The surface covered here is an aspartate-rich loop, the strands beside it and the C-terminal end of the target, a DUF3768 domain-containing protein from Hyphomonas. The binder is an antibody Fv. All structures and outcomes below are computed, and none rests on measurement.

Target: MPLTAVPVASRTNKEAKPMTNPTANIIASQNDAFRQCIASNLATETQPKAPDGMVVMTQRVSTLDIAEQVSLLLVVRNYSSFDLDNDPHGERDFGAIDLHGAKWFWKIDYYANGNCDSGSEDPSDPAKCYRVLTIMHASEY

Starting binder: VH: QVQLVQSGAEVAKPGTSVKLSCKASGYTFTHYNIQWVKQRPGQGLEWIGTIKPERDKAGYAQKFQGKATLTADKSSKTVYMHLSSLASEDSAVYYCARYGFSDKSRQYYWGQGTSVTVSS VL: DIVMTQSHLSMSTSLGDPVSITCKASQDIGNKLAWYQQKPGQSPRRLIYSASNRVIGVPDRFTGSGAGTDFTFTISSVQAEDLAVYYCQQLKSSPGTFGGGTKLEIK

Binder residues are marked HC (heavy chain, VH) or LC (light chain, VL), and unmarked residues belong to the target. Numbering runs sequentially along each chain. Each candidate adds one mutation to the current lead, initially the starting binder, and the mutation is kept only where stated.

Q: LC Gln90, in CDR-L3, grazes Leu84. True or false: LC Gln90→Phe weakens predicted binding.

A: True, and by a wide margin. No reliable pose emerges. This glutamine commonly braces CDR-L3, so a bulky ring may distort the loop.

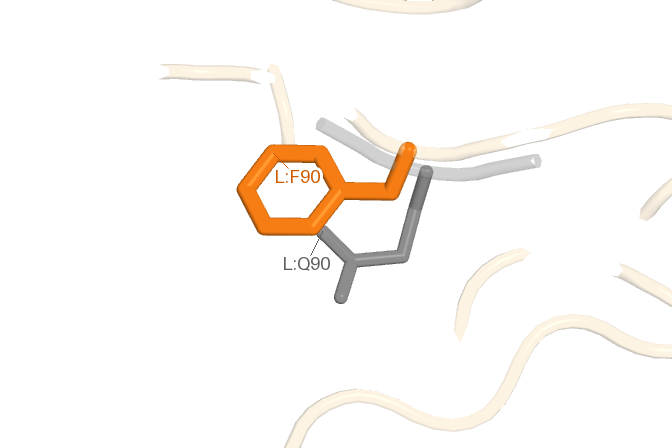
LC Gln90→Phe, with the old side chain gray and the new one orange; target residues, blue in these close-ups, are too distant to appear here. The close-ups each come from a single predicted structure, whose polar contacts are dashed; the discussion ignores those that don't recur across predictions.

Q: HC Arg55, in CDR-H2, forms a salt bridge with Asp109. How does HC Arg55→Leu rate as a modification to binding?

A: Harmful, the prediction says, and the complex cannot be placed with confidence. Leucine probably offers too little to this charged patch.

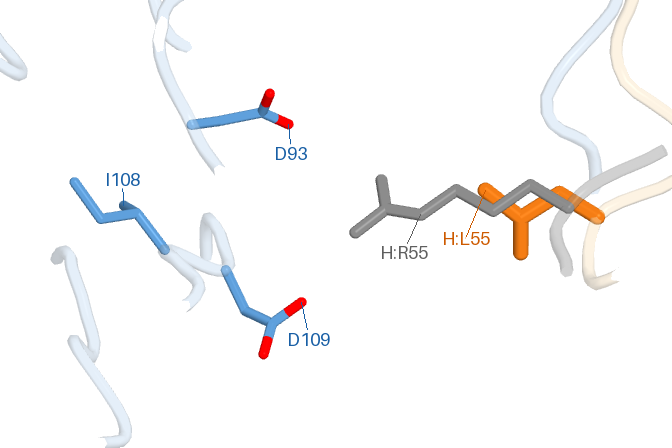
HC Arg55→Leu beside Asp93, Ile108 and Asp109.

Q: LC Leu91, in CDR-L3, rests against Leu84 and Asp85 and makes a backbone-to-backbone hydrogen bond with Leu84. Characterise the effect of LC Leu91→Ala.

A: Neutral: predicted binding is essentially unaltered. The pose shifts and the side-chain packing goes, but the backbone bond survives and LC Lys92 adds another to Leu84. The main chain seems to matter most here.

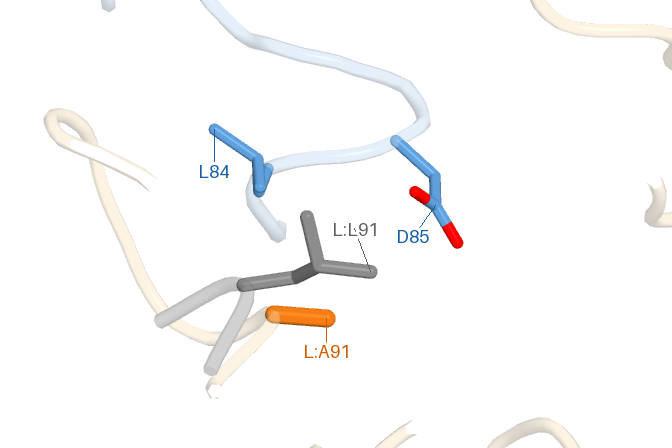
LC Leu91→Ala beside Leu84 and Asp85.

Q: HC Tyr99, in CDR-H3, lies against Asp85 and Asn86. What does HC Tyr99→Val do to affinity?

A: It raises predicted affinity, and this candidate becomes the current lead. Valine keeps only the Asp85 contact. A compact side chain may let the target's loop settle more comfortably, though the contacts alone do not explain the gain.

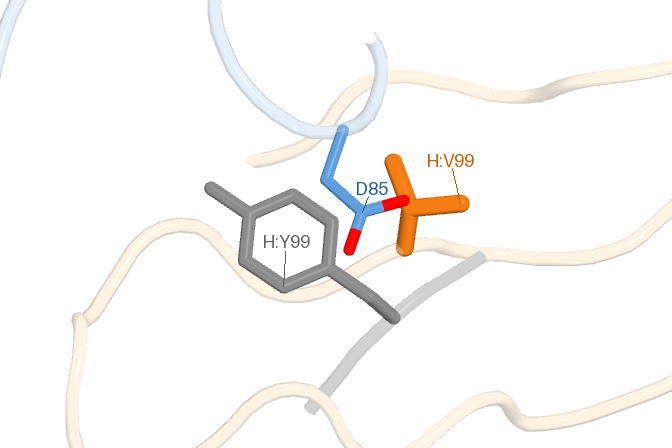
HC Tyr99→Val beside Asp85.

Q: HC Tyr32, in CDR-H1, only brushes Lys103 in the current lead. True or false: HC Tyr32→Phe makes a weaker binder.

A: False; predicted binding barely shifts. Phenylalanine brushes Lys103 too, suggesting that the hydroxyl contributes little.

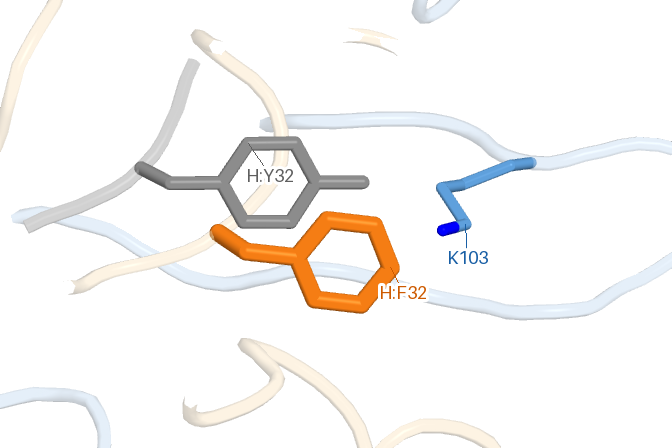
HC Tyr32→Phe beside Lys103.

Q: LC Gly96, in CDR-L3, is in faint contact with Leu84. How would you rate LC Gly96→Lys?

A: Very harmful, by prediction, with no dependable pose. A positive charge might seem suited to the acidic loop, but there is probably no room for a long side chain.

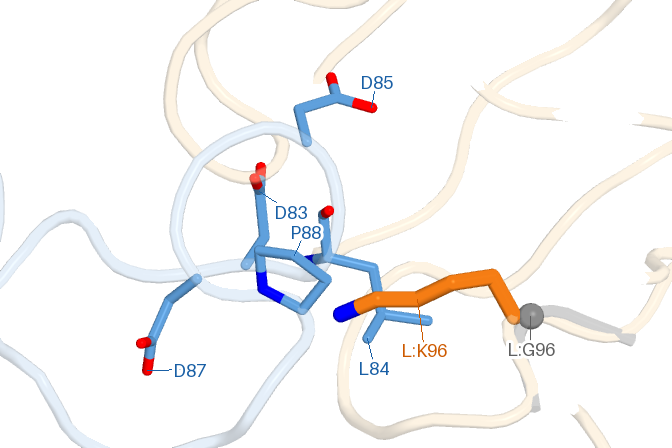
LC Gly96→Lys beside Asp83, Leu84, Asp85, Asp87 and Pro88.

Q: Characterise the effect of LC Gly96→Arg, at the same glycine bordering Leu84.

A: Strongly unfavourable: predicted binding suffers badly, and the pose is again uncertain. Both results suggest a need for glycine's small size or flexibility, although an effect of charge cannot be excluded.

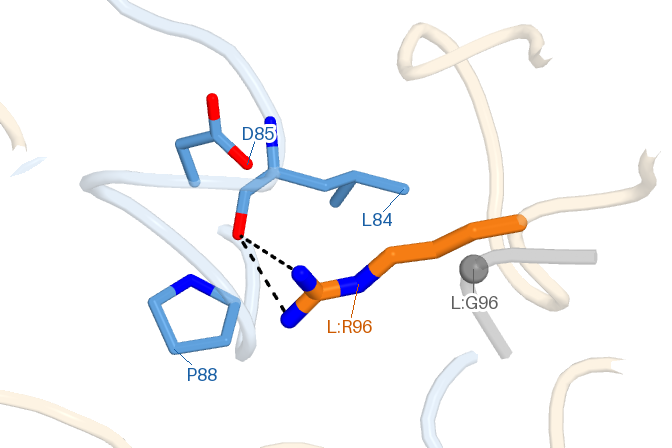
LC Gly96→Arg beside Leu84, Asp85 and Pro88.

Q: In the current lead, HC Arg55 forms salt bridges with Asp93 and Asp109. What does HC Arg55→Tyr do to affinity?

A: Nothing meaningful; computed affinity holds steady. Tyrosine gives up the salt bridges and lies against Tyr141. Aromatic packing may compensate in a way leucine could not, though leucine was tried in an earlier lead.

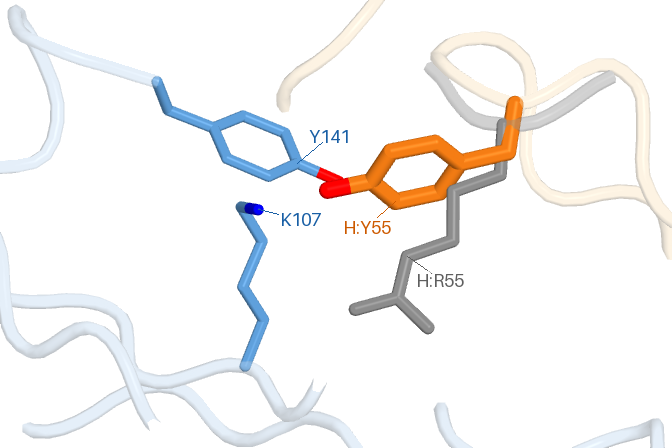
HC Arg55→Tyr beside Lys107 and Tyr141.

Q: LC Lys32, in CDR-L1, hydrogen-bonds to the backbone of Phe82. True or false: LC Lys32→Met weakens binding.

A: True, it is predicted to be weaker. Methionine rests on Asp83 but cannot donate that bond, and HC Asn33 loses its bond to the Asp85 backbone. The acidic loop appears to prefer a polar partner.

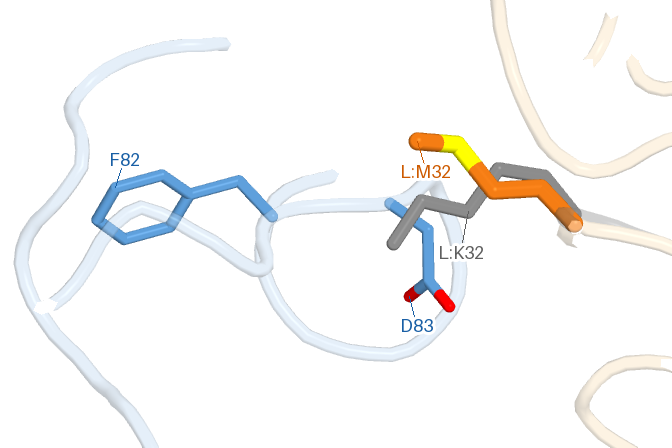
LC Lys32→Met beside Phe82 and Asp83.

Q: LC Leu91 still packs against Leu84 and bonds to it backbone to backbone. How does LC Leu91→Thr rate?

A: Neutral, most likely, for predicted binding. Like alanine, threonine loses the packing and keeps the bond, again suggesting that the leucine side chain is dispensable.

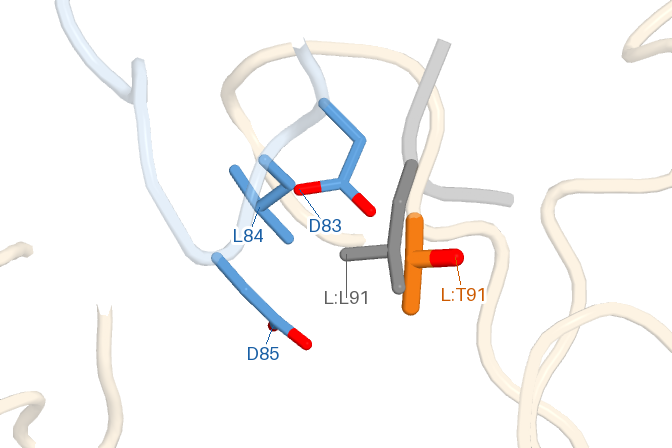
LC Leu91→Thr beside Asp83, Leu84 and Asp85.

Q: HC Lys52, in CDR-H2, leans on Pro88. Characterise the effect of HC Lys52→Thr.

A: Favourable: modelled binding improves, and the mutation joins HC Val99 in the current lead. Threonine only skims Pro88 and Tyr141, while HC Lys57 gains a salt bridge with Asp93 and the HC Phe101 backbone bonds to Asn86. The shorter side chain may let its neighbours fit better.

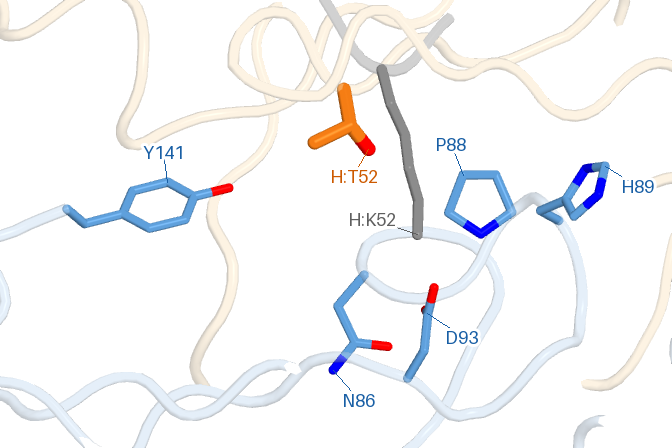
HC Lys52→Thr beside Asn86, Pro88, His89, Asp93 and Tyr141.

Q: HC Ser102, in CDR-H3, lightly touches Ala96 and Asp98. What does HC Ser102→Pro do to affinity?

A: It raises expected affinity, so this candidate takes over as the current lead. Proline packs against Phe105, and its backbone hydrogen-bonds to Lys103. HC Thr52 now bonds to His89, although the two contacts just gained by HC Lys57 and HC Phe101 disappear. Proline plausibly stiffens the loop while giving the aromatic ring a nonpolar partner.

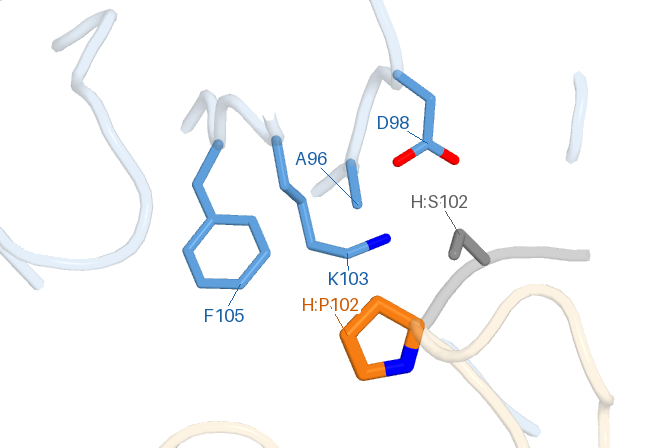
HC Ser102→Pro beside Ala96, Asp98, Lys103 and Phe105.

Q: LC Ser94, in CDR-L3, sits at the edge of Leu84 and Pro88. True or false: LC Ser94→Trp makes a weaker binder.

A: True, predicted binding weakens. Tryptophan reaches Met19, but the HC Lys57 backbone loses its hydrogen bond to His89. The large ring may nudge the target's loop away from CDR-H2.

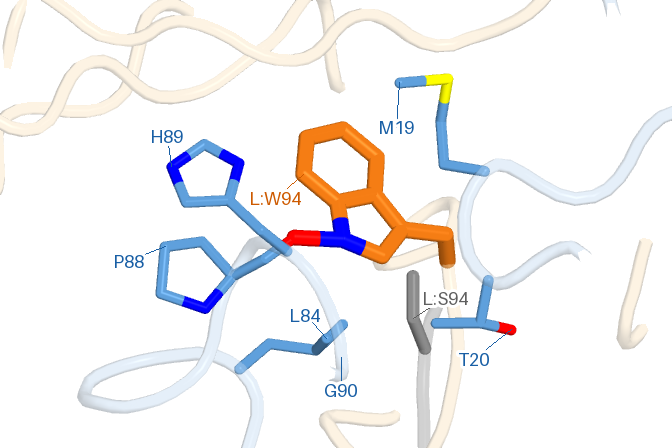
LC Ser94→Trp beside Met19, Thr20, Leu84, Pro88, His89 and Gly90.

Q: HC Phe101, in CDR-H3, nestles against Asp85, Asn86, Phe94, Gly95 and Ala96. How would you rate HC Phe101→Trp?

A: Neutral, as far as the prediction goes. Tryptophan keeps these contacts except Asp85, so the site appears to accept either ring without rewarding extra size.

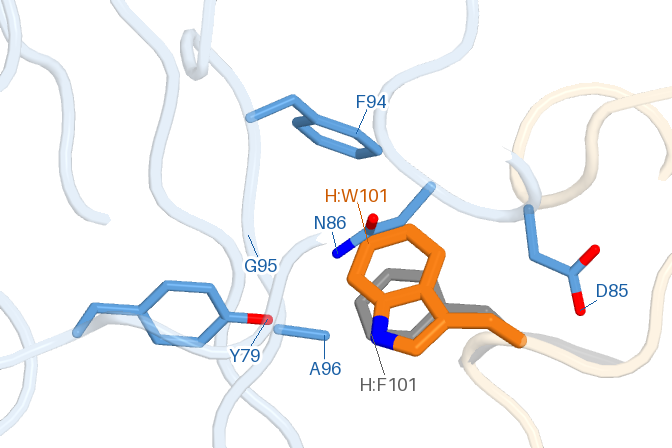
HC Phe101→Trp beside Tyr79, Asp85, Asn86, Phe94, Gly95 and Ala96.

Q: HC Gly59, in CDR-H2, just reaches His89. Characterise the effect of HC Gly59→Thr.

A: Neutral: computed binding is about the same. Threonine hydrogen-bonds to His89, and HC Arg106 gains salt bridges with Asp83 and Asp85. These bring no net benefit, perhaps because polar groups must shed water to pair up.

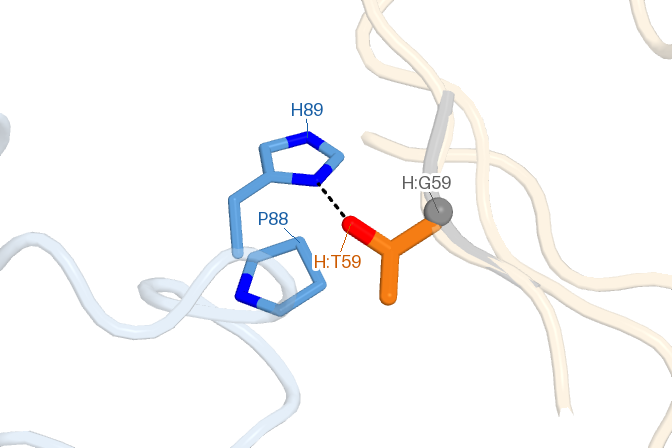
HC Gly59→Thr beside Pro88 and His89.

Q: HC Gly100, in CDR-H3, makes marginal contact with Asp85. What does HC Gly100→Tyr do to affinity?

A: It lowers predicted affinity sharply. The pose shifts, leaving tyrosine just grazing Phe105. HC His31 loses its hold on Phe105 and Ala138, and HC Glu54 comes close to the like-charged Asp109. The ring probably cannot fit where glycine sits.

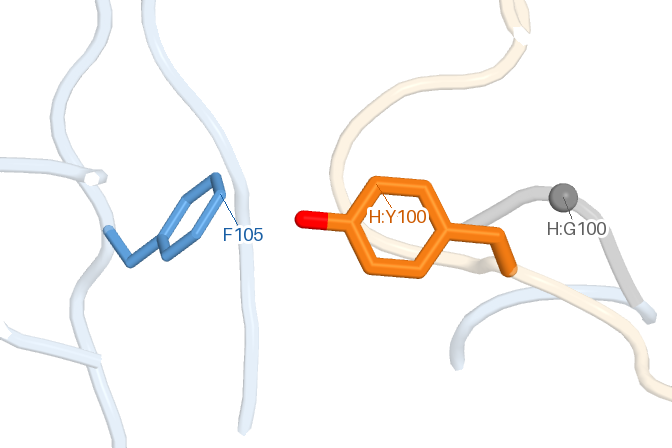
HC Gly100→Tyr beside Phe105.

Q: HC Tyr108, in CDR-H3, packs against Asp85 and hydrogen-bonds to it. True or false: HC Tyr108→Asp weakens binding.

A: True, it is modelled as weaker. Aspartate makes no lasting target contact, the pose moves, and HC Thr52 loses its bond to His89. Trading a hydrogen-bond donor for a negative charge near Asp85 is the likely cause.

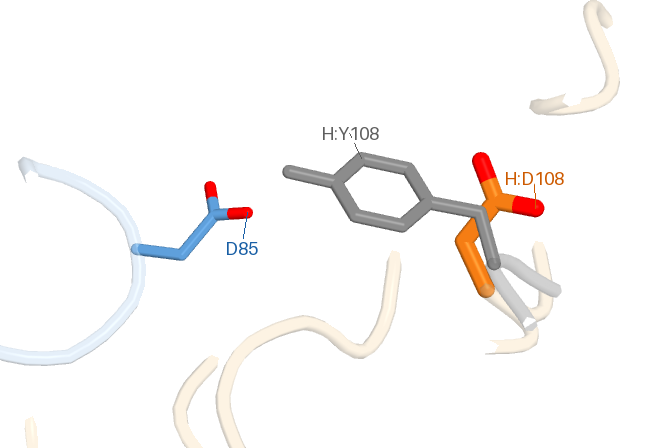
HC Tyr108→Asp beside Asp85.

The best design overall carries HC Tyr99→Val, HC Lys52→Thr and HC Ser102→Pro. It is predicted to bind far better than the starting binder, with a confidently modelled interface.

Final binder: VH: QVQLVQSGAEVAKPGTSVKLSCKASGYTFTHYNIQWVKQRPGQGLEWIGTITPERDKAGYAQKFQGKATLTADKSSKTVYMHLSSLASEDSAVYYCARVGFPDKSRQYYWGQGTSVTVSS VL: DIVMTQSHLSMSTSLGDPVSITCKASQDIGNKLAWYQQKPGQSPRRLIYSASNRVIGVPDRFTGSGAGTDFTFTISSVQAEDLAVYYCQQLKSSPGTFGGGTKLEIK

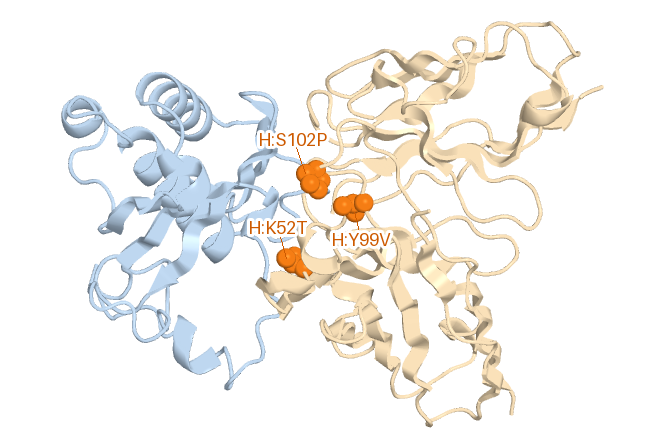
The final complex, with the target pale blue, the binder pale orange and the side chains that differ from the start as orange spheres.

The predictions favour hydrogen-bond donors and positive charges around the target's acidic loop. HC Tyr108 and LC Arg46 engage the Asp85 side chain, while HC Asn33, LC Lys32 and the main chain of LC Leu91 hold the loop's backbone. Compact residues suit its borders: valine at HC 99 and threonine at HC 52, beside His89.

On the strands, they favour an aromatic ring at HC 101 over Phe94 to Ala96 and proline at HC 102 against Phe105, with HC His31 covering Phe105, Ala138 and Tyr141. HC 55 can use arginine to reach Asp93 and Asp109, or tyrosine to meet Tyr141.

They disfavour large replacements for HC Gly100 and LC Gly96, bulky rings at LC 90 and LC 94, leucine at HC 55, methionine at LC 32 and an acidic side chain facing Asp85.